Changing a minibinder against a Campylobacter metallo-beta-lactamase family protein

The target is a Campylobacter protein of the metallo-beta-lactamase family, or possibly one domain of it. The binder is an 84-residue minibinder.

Target sequence: MQIISRAFGIYGTNCYVVVLSDGEIIIDPGDGALEWIERVCKNPLAVFCTHGHFDHVYDCDAIKAKFGVDIYIPKDDAFLCQNDPFGLLQAKFNPDILVSDGEEFDFSGVKFAFCHFPGHTPGCSVITAGDVMFSGDFIFKNSIGRYDFPFSDGKLMRQSLKRAVELKNYKIYPGHGEPTSLDAERNSLIRWAQAI

Starting binder sequence: MSIFEILEKASDEELEKLLEIVEEKIKKMSSEEKLEFLRELIRYKPSPAVFKYLAGFFGPEPSSEELLKEDRKQFKKILKEENQ

The site consists almost entirely of target loops. It includes I10 and Y11, the stretch from P85 to L88, F140, the run from S143 to P150, and H176, with W192 contributed by a helix. The binder meets it with helix 3, helix 4 and the loop that follows. All structures here are predicted, and every verdict on binding is computed from their interfaces rather than measured.

Step 1. P62V changes a binder loop proline that rests against target I144, G145, R146 and W192. According to the model, it likely has little effect on binding, and the starting design is kept. Valine exchanges the G145 contact for one with Y147 and forms a backbone hydrogen bond with I144. A compact nonpolar side chain apparently serves about as well as the proline ring.

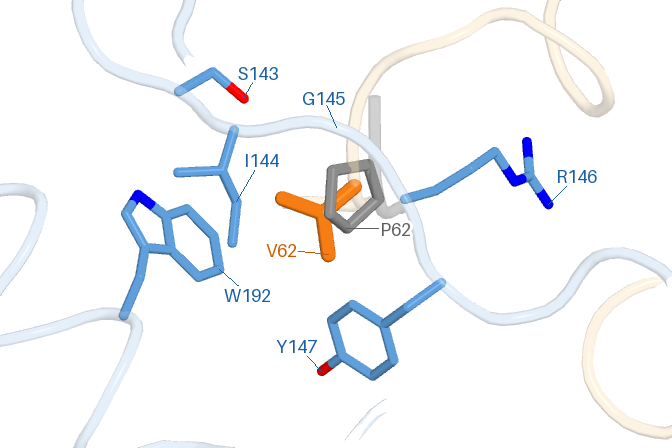
P62V near target I144, R146, Y147 and W192, with the old side chain in gray, the new one in orange and target residues in blue. Each close-up shows one of several predicted models, with close polar atoms joined by dashes; a bond that most other predictions lack is treated as absent in the text.

Step 2. F58Y adds a hydroxyl to a helix 4 ring that only grazes target Y11, R146 and F149. The variant is predicted to lose much of its affinity and is discarded. The model cannot place it reliably on the target. The original contacts are too light to explain this, though the site may tolerate a polar group poorly.

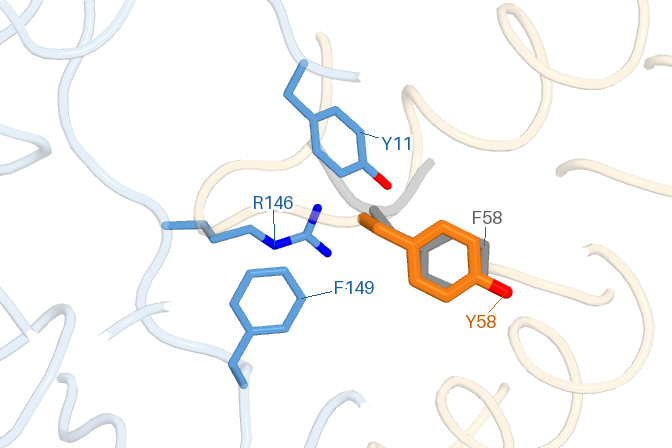
F58Y overlaid on the earlier design's pose, with target Y11, R146 and F149.

Step 3. G59S alters the loop glycine whose backbone hydrogen-bonds to target R146. Set against the best design so far, the variant is a weaker binder in the prediction, so glycine stays. The hydrogen bond survives, but binder F51 loses contact with target I10. Glycine can adopt backbone angles that other residues resist, and adding a side chain may strain the exit from helix 4.

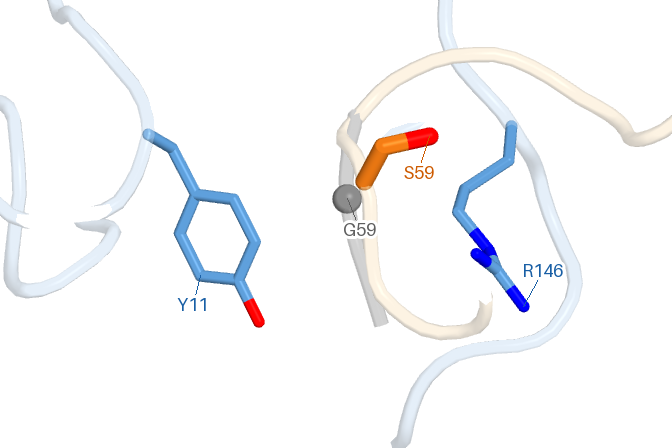
G59S beside target Y11 and R146.

Step 4. P60L replaces a loop proline that lies against target F140 and H176 and shares a backbone hydrogen bond with R146. The computed result is a large loss of binding, and the change is dropped. No dependable bound arrangement emerges. Leucine keeps the nonpolar character, so the missing feature is probably proline's compact shape or its restraint of the backbone.

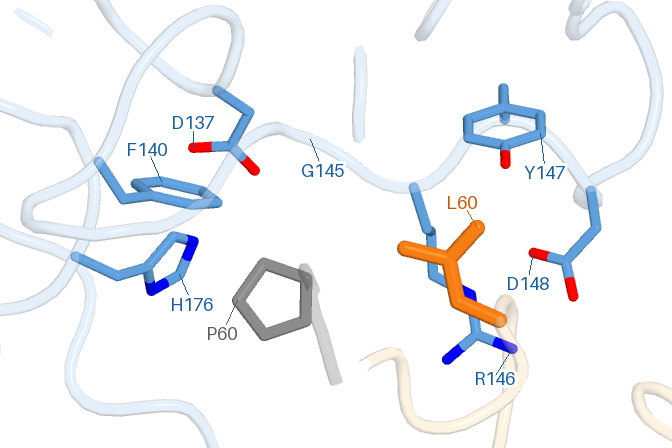
P60L overlaid on the earlier design's pose, with target F140, R146 and H176.

Step 5. P62E puts a negative charge in place of the proline that touches target I144, G145, R146 and W192. The predicted verdict is a severely impaired binder, which is set aside. Its position on the target is uncertain. Since valine is tolerated, the likely problem is a carboxylate beside the nonpolar I144 and W192, even with R146 nearby.

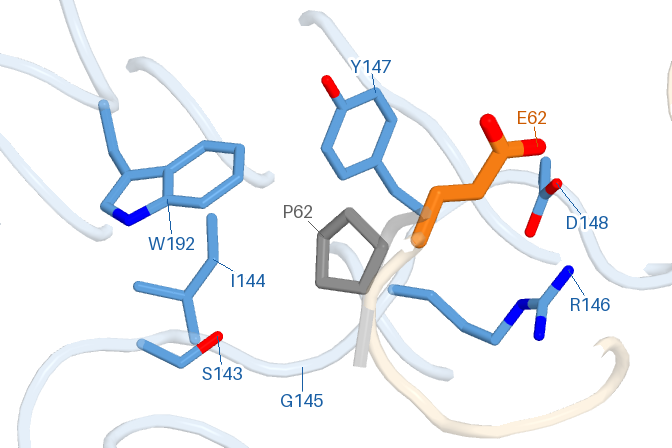
P62E overlaid on the earlier design's pose, with target I144, R146 and W192.

Step 6. R39M removes a helix 3 arginine that hydrogen-bonds to the backbone of target P85 and F86. The model suggests that this greatly diminishes binding, and arginine is retained. The variant finds no convincing placement. Methionine is also long and flexible, but its side chain cannot donate hydrogen bonds to backbone carbonyls, which plausibly accounts for the loss.

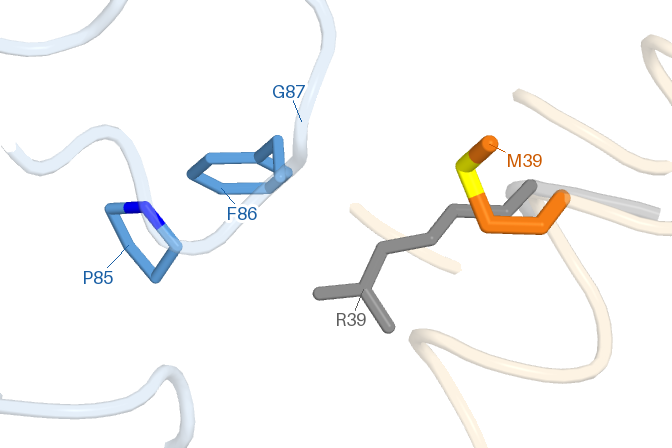
R39M overlaid on the earlier design's pose, with target P85, F86 and G87.

Step 7. F57L shrinks a helix 4 residue that engages target R146 through its backbone. The variant is expected to gain affinity and becomes the best design so far. The hydrogen bond persists, while binder S31 picks up target F149 and binder F51 leaves target I10. The leucine side chain makes no contact with the target, so the benefit is probably indirect, perhaps through the way the binder's helices settle together.

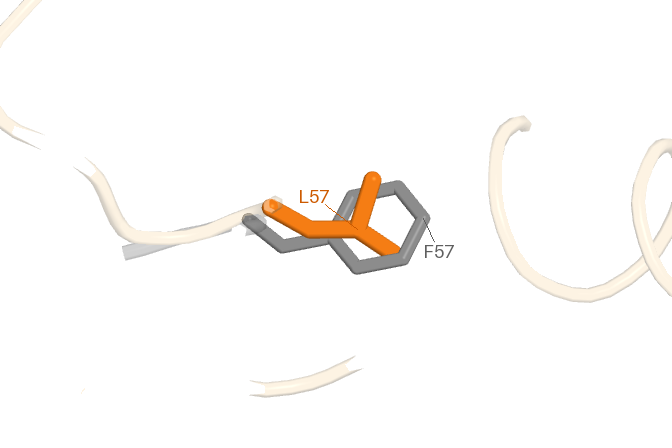
F57L, with no target residue close enough to be drawn.

Step 8. I42F, made with F57L in place, enlarges a helix 3 residue that touches target L88. Compared with the best design so far, this is a stronger predicted binder, and both changes are carried forward. Phenylalanine keeps L88 and also reaches I10, although binder L35 gives up a contact with target F149. The broad ring seems well suited to spanning nonpolar residues from separate target loops.

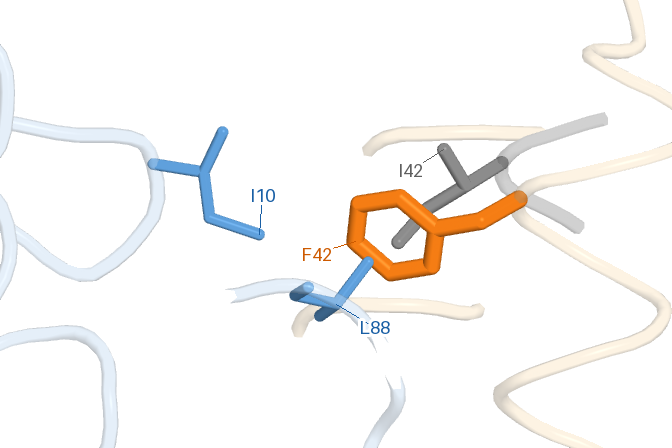
I42F with target I10 and L88.

Step 9. P60M substitutes methionine for the proline that meets target F140 and H176 and bonds through its backbone to R146. Modelled binding falls far below that of the best design so far, so proline stays. The model again settles on no trustworthy complex. Neither a branched nor a flexible nonpolar chain replaces the ring, which strengthens the inference that loop geometry matters here.

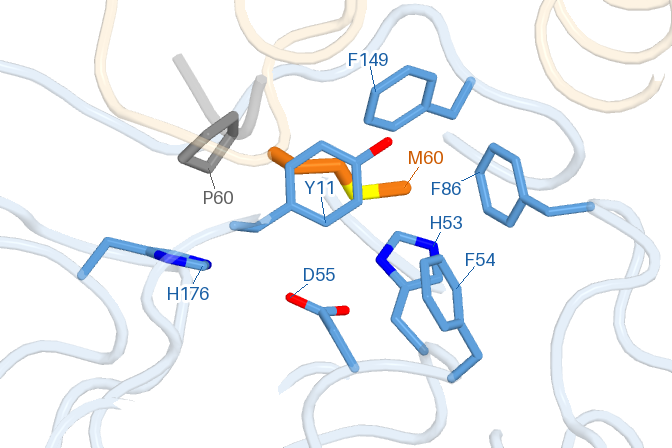
P60M with target Y11, H53, F54, F86, F149 and H176.

Step 10. A55H introduces a ring at a helix 4 alanine whose backbone hydrogen-bonds to target Y11. The prediction is a badly impaired binder, and the change is rejected. No reliable binding position is found. A backbone bond requires close approach, and histidine may be too bulky to allow it.

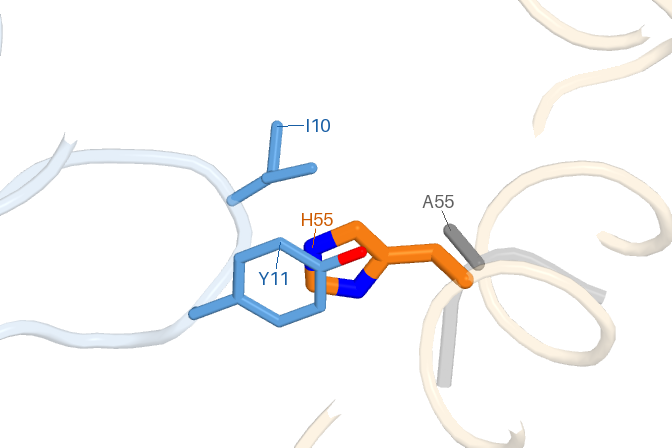
A55H overlaid on the earlier design's pose, with target I10 and Y11.

Step 11. F58H changes a phenylalanine that, in the best design so far, sits against target F149. From what the model says, binding likely drops sharply, and phenylalanine is kept. Histidine only brushes Y11, R146 and F149. Together with the tyrosine result, this suggests that an aromatic ring is not enough and that the position prefers a wholly nonpolar one.

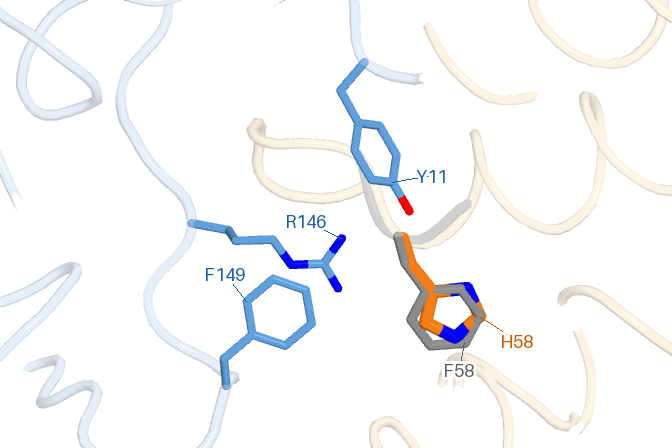
F58H with target Y11, R146 and F149.

Step 12. E61D shortens a loop glutamate that touches target F140 and S143 and hydrogen-bonds to the latter. The variant is predicted to lose a great deal of affinity and is not adopted. Aspartate makes the same contacts, so these do not explain the result. With one methylene fewer, it may have to pull the loop out of position to reach S143.

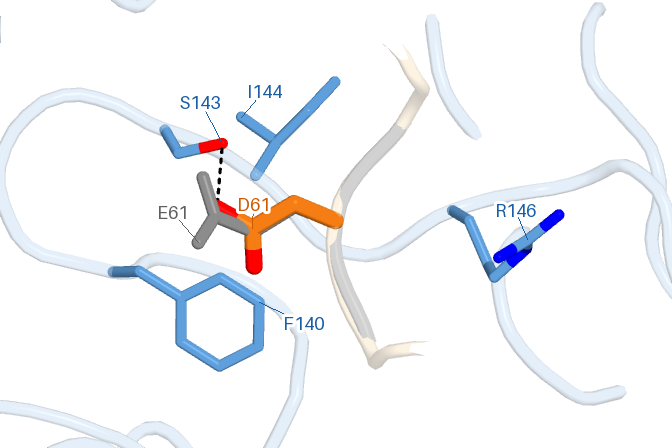
E61D with target F140, S143, I144 and R146.

Step 13. G59E places a long acidic side chain on the glycine whose backbone bonds to target R146. Relative to the best design so far, the variant is a much weaker binder in the model and is discarded. Glutamate preserves that bond and touches Y11, but binder P62 loses target G145. As with serine, a side chain here seems to disturb the loop, and the added contact does not compensate.

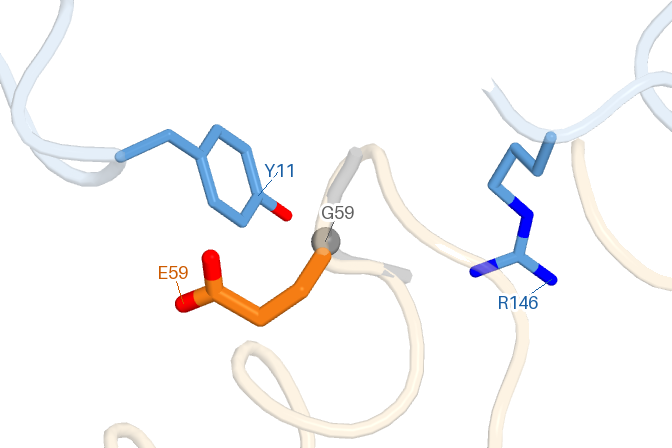
G59E beside target Y11 and R146.

Step 14. F42M exchanges the ring spanning target I10 and L88 for a flexible chain. The computed result is a loss of binding, so F42 remains. Methionine reaches both residues, and binder L35 regains target F149. Reach alone is therefore probably insufficient, and the flat, rigid ring may fill this space better than either methionine or isoleucine.

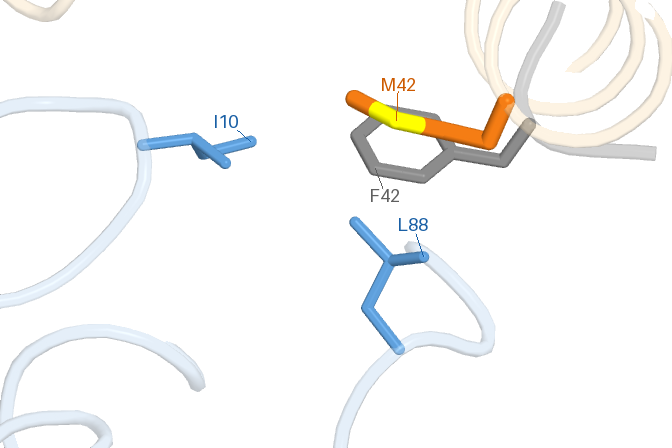
F42M with target I10 and L88.

Step 15. L35F enlarges a helix 3 leucine nestled against target P85, F86 and P150. The modelled verdict is a strongly impaired binder, and leucine is retained. The variant cannot be positioned with confidence. Although a ring helps at position 42, the space here may already be filled, leaving phenylalanine to push the helix away.

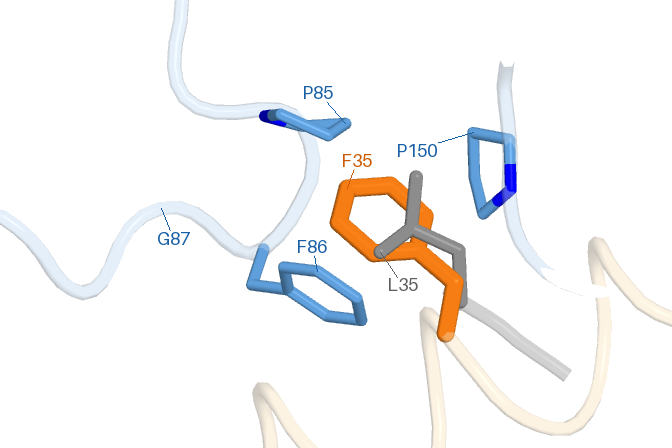
L35F with target P85, F86, G87 and P150.

Step 16. E61Q neutralizes the glutamate that contacts target F140 and hydrogen-bonds to S143. The model indicates that binding likely stays about the same, and E61 is left in place. Glutamine reproduces the contacts and the hydrogen bond. Given the aspartate result, side-chain length appears to matter more here than charge.

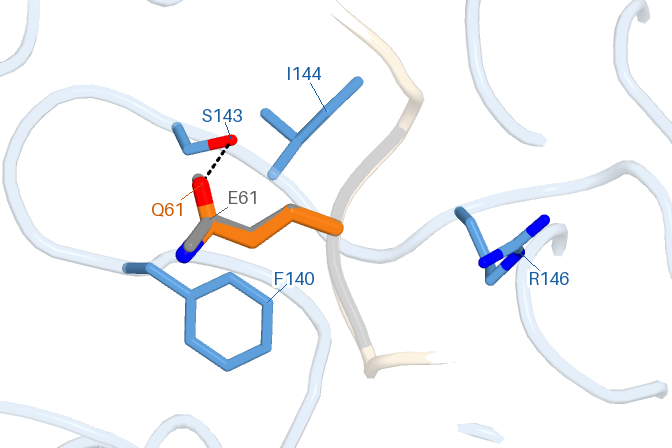
E61Q with target F140, S143, I144 and R146.

Step 17. L38Y puts a phenol ring in place of a helix 3 leucine that leans on target F86. The variant is expected to lose much of its affinity and is dropped. The model offers no credible bound position. Extra bulk or a buried hydroxyl could be responsible, and this change alone cannot distinguish them.

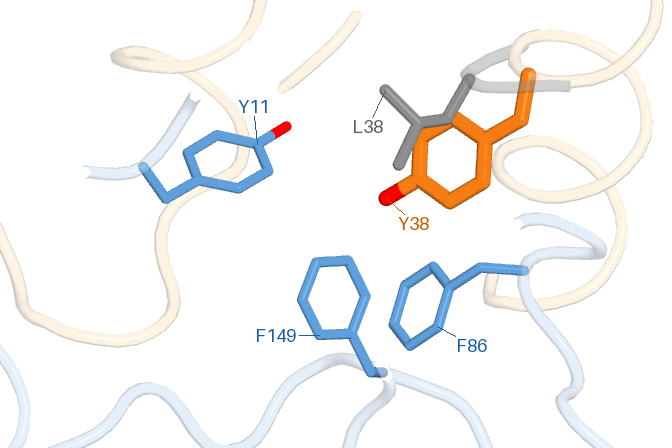
L38Y overlaid on the earlier design's pose, with target Y11, F86 and F149.

The best design overall is I42F/F57L, from step 8. It is predicted to bind better than the starting design, and its interface is modelled with confidence.

Final binder sequence: MSIFEILEKASDEELEKLLEIVEEKIKKMSSEEKLEFLRELFRYKPSPAVFKYLAGLFGPEPSSEELLKEDRKQFKKILKEENQ

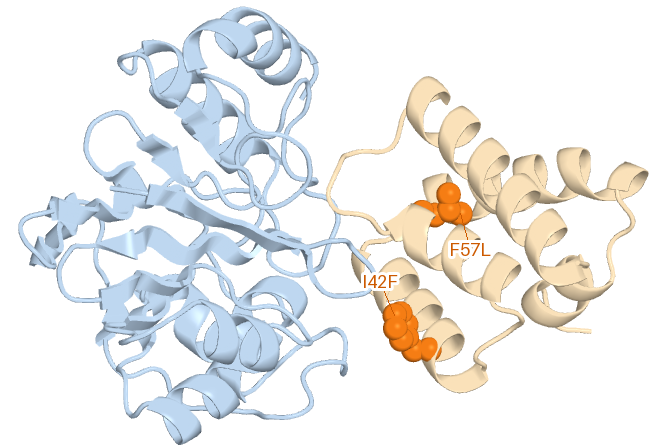
The whole final complex, with the target in pale blue, the binder in pale orange and the side chains that differ from the start as orange spheres.

On helix 3, the predictions favor nonpolar side chains matched to the available space: leucine at 35 and 38 against target F86 and its surroundings, and phenylalanine at 42 across target I10 and L88. They also favor arginine at 39, which bonds to the backbone of target P85. Binder S31 touches target F149 and P150, and binder K34 forms a salt bridge with target D148 despite the like charge of R146 nearby, but neither position is tested.

On helix 4 and the following loop, the predictions favor preserving the backbone hydrogen bonds from binder 55 to target Y11, and from binder 57, 59 and 60 to target R146. The preferred residues are alanine at 55, leucine at 57, phenylalanine at 58, glycine at 59 and proline at 60. Position 61 accepts glutamate or glutamine for reaching target S143, and position 62 accepts proline or valine against target I144 and W192. The changes to avoid, by these predictions, are rings at 35, 38 or 55, loss of the hydrogen-bond donor at 39, a polar ring at 58, a side chain at 59, replacement of proline at 60, a shorter chain at 61 and a negative charge at 62.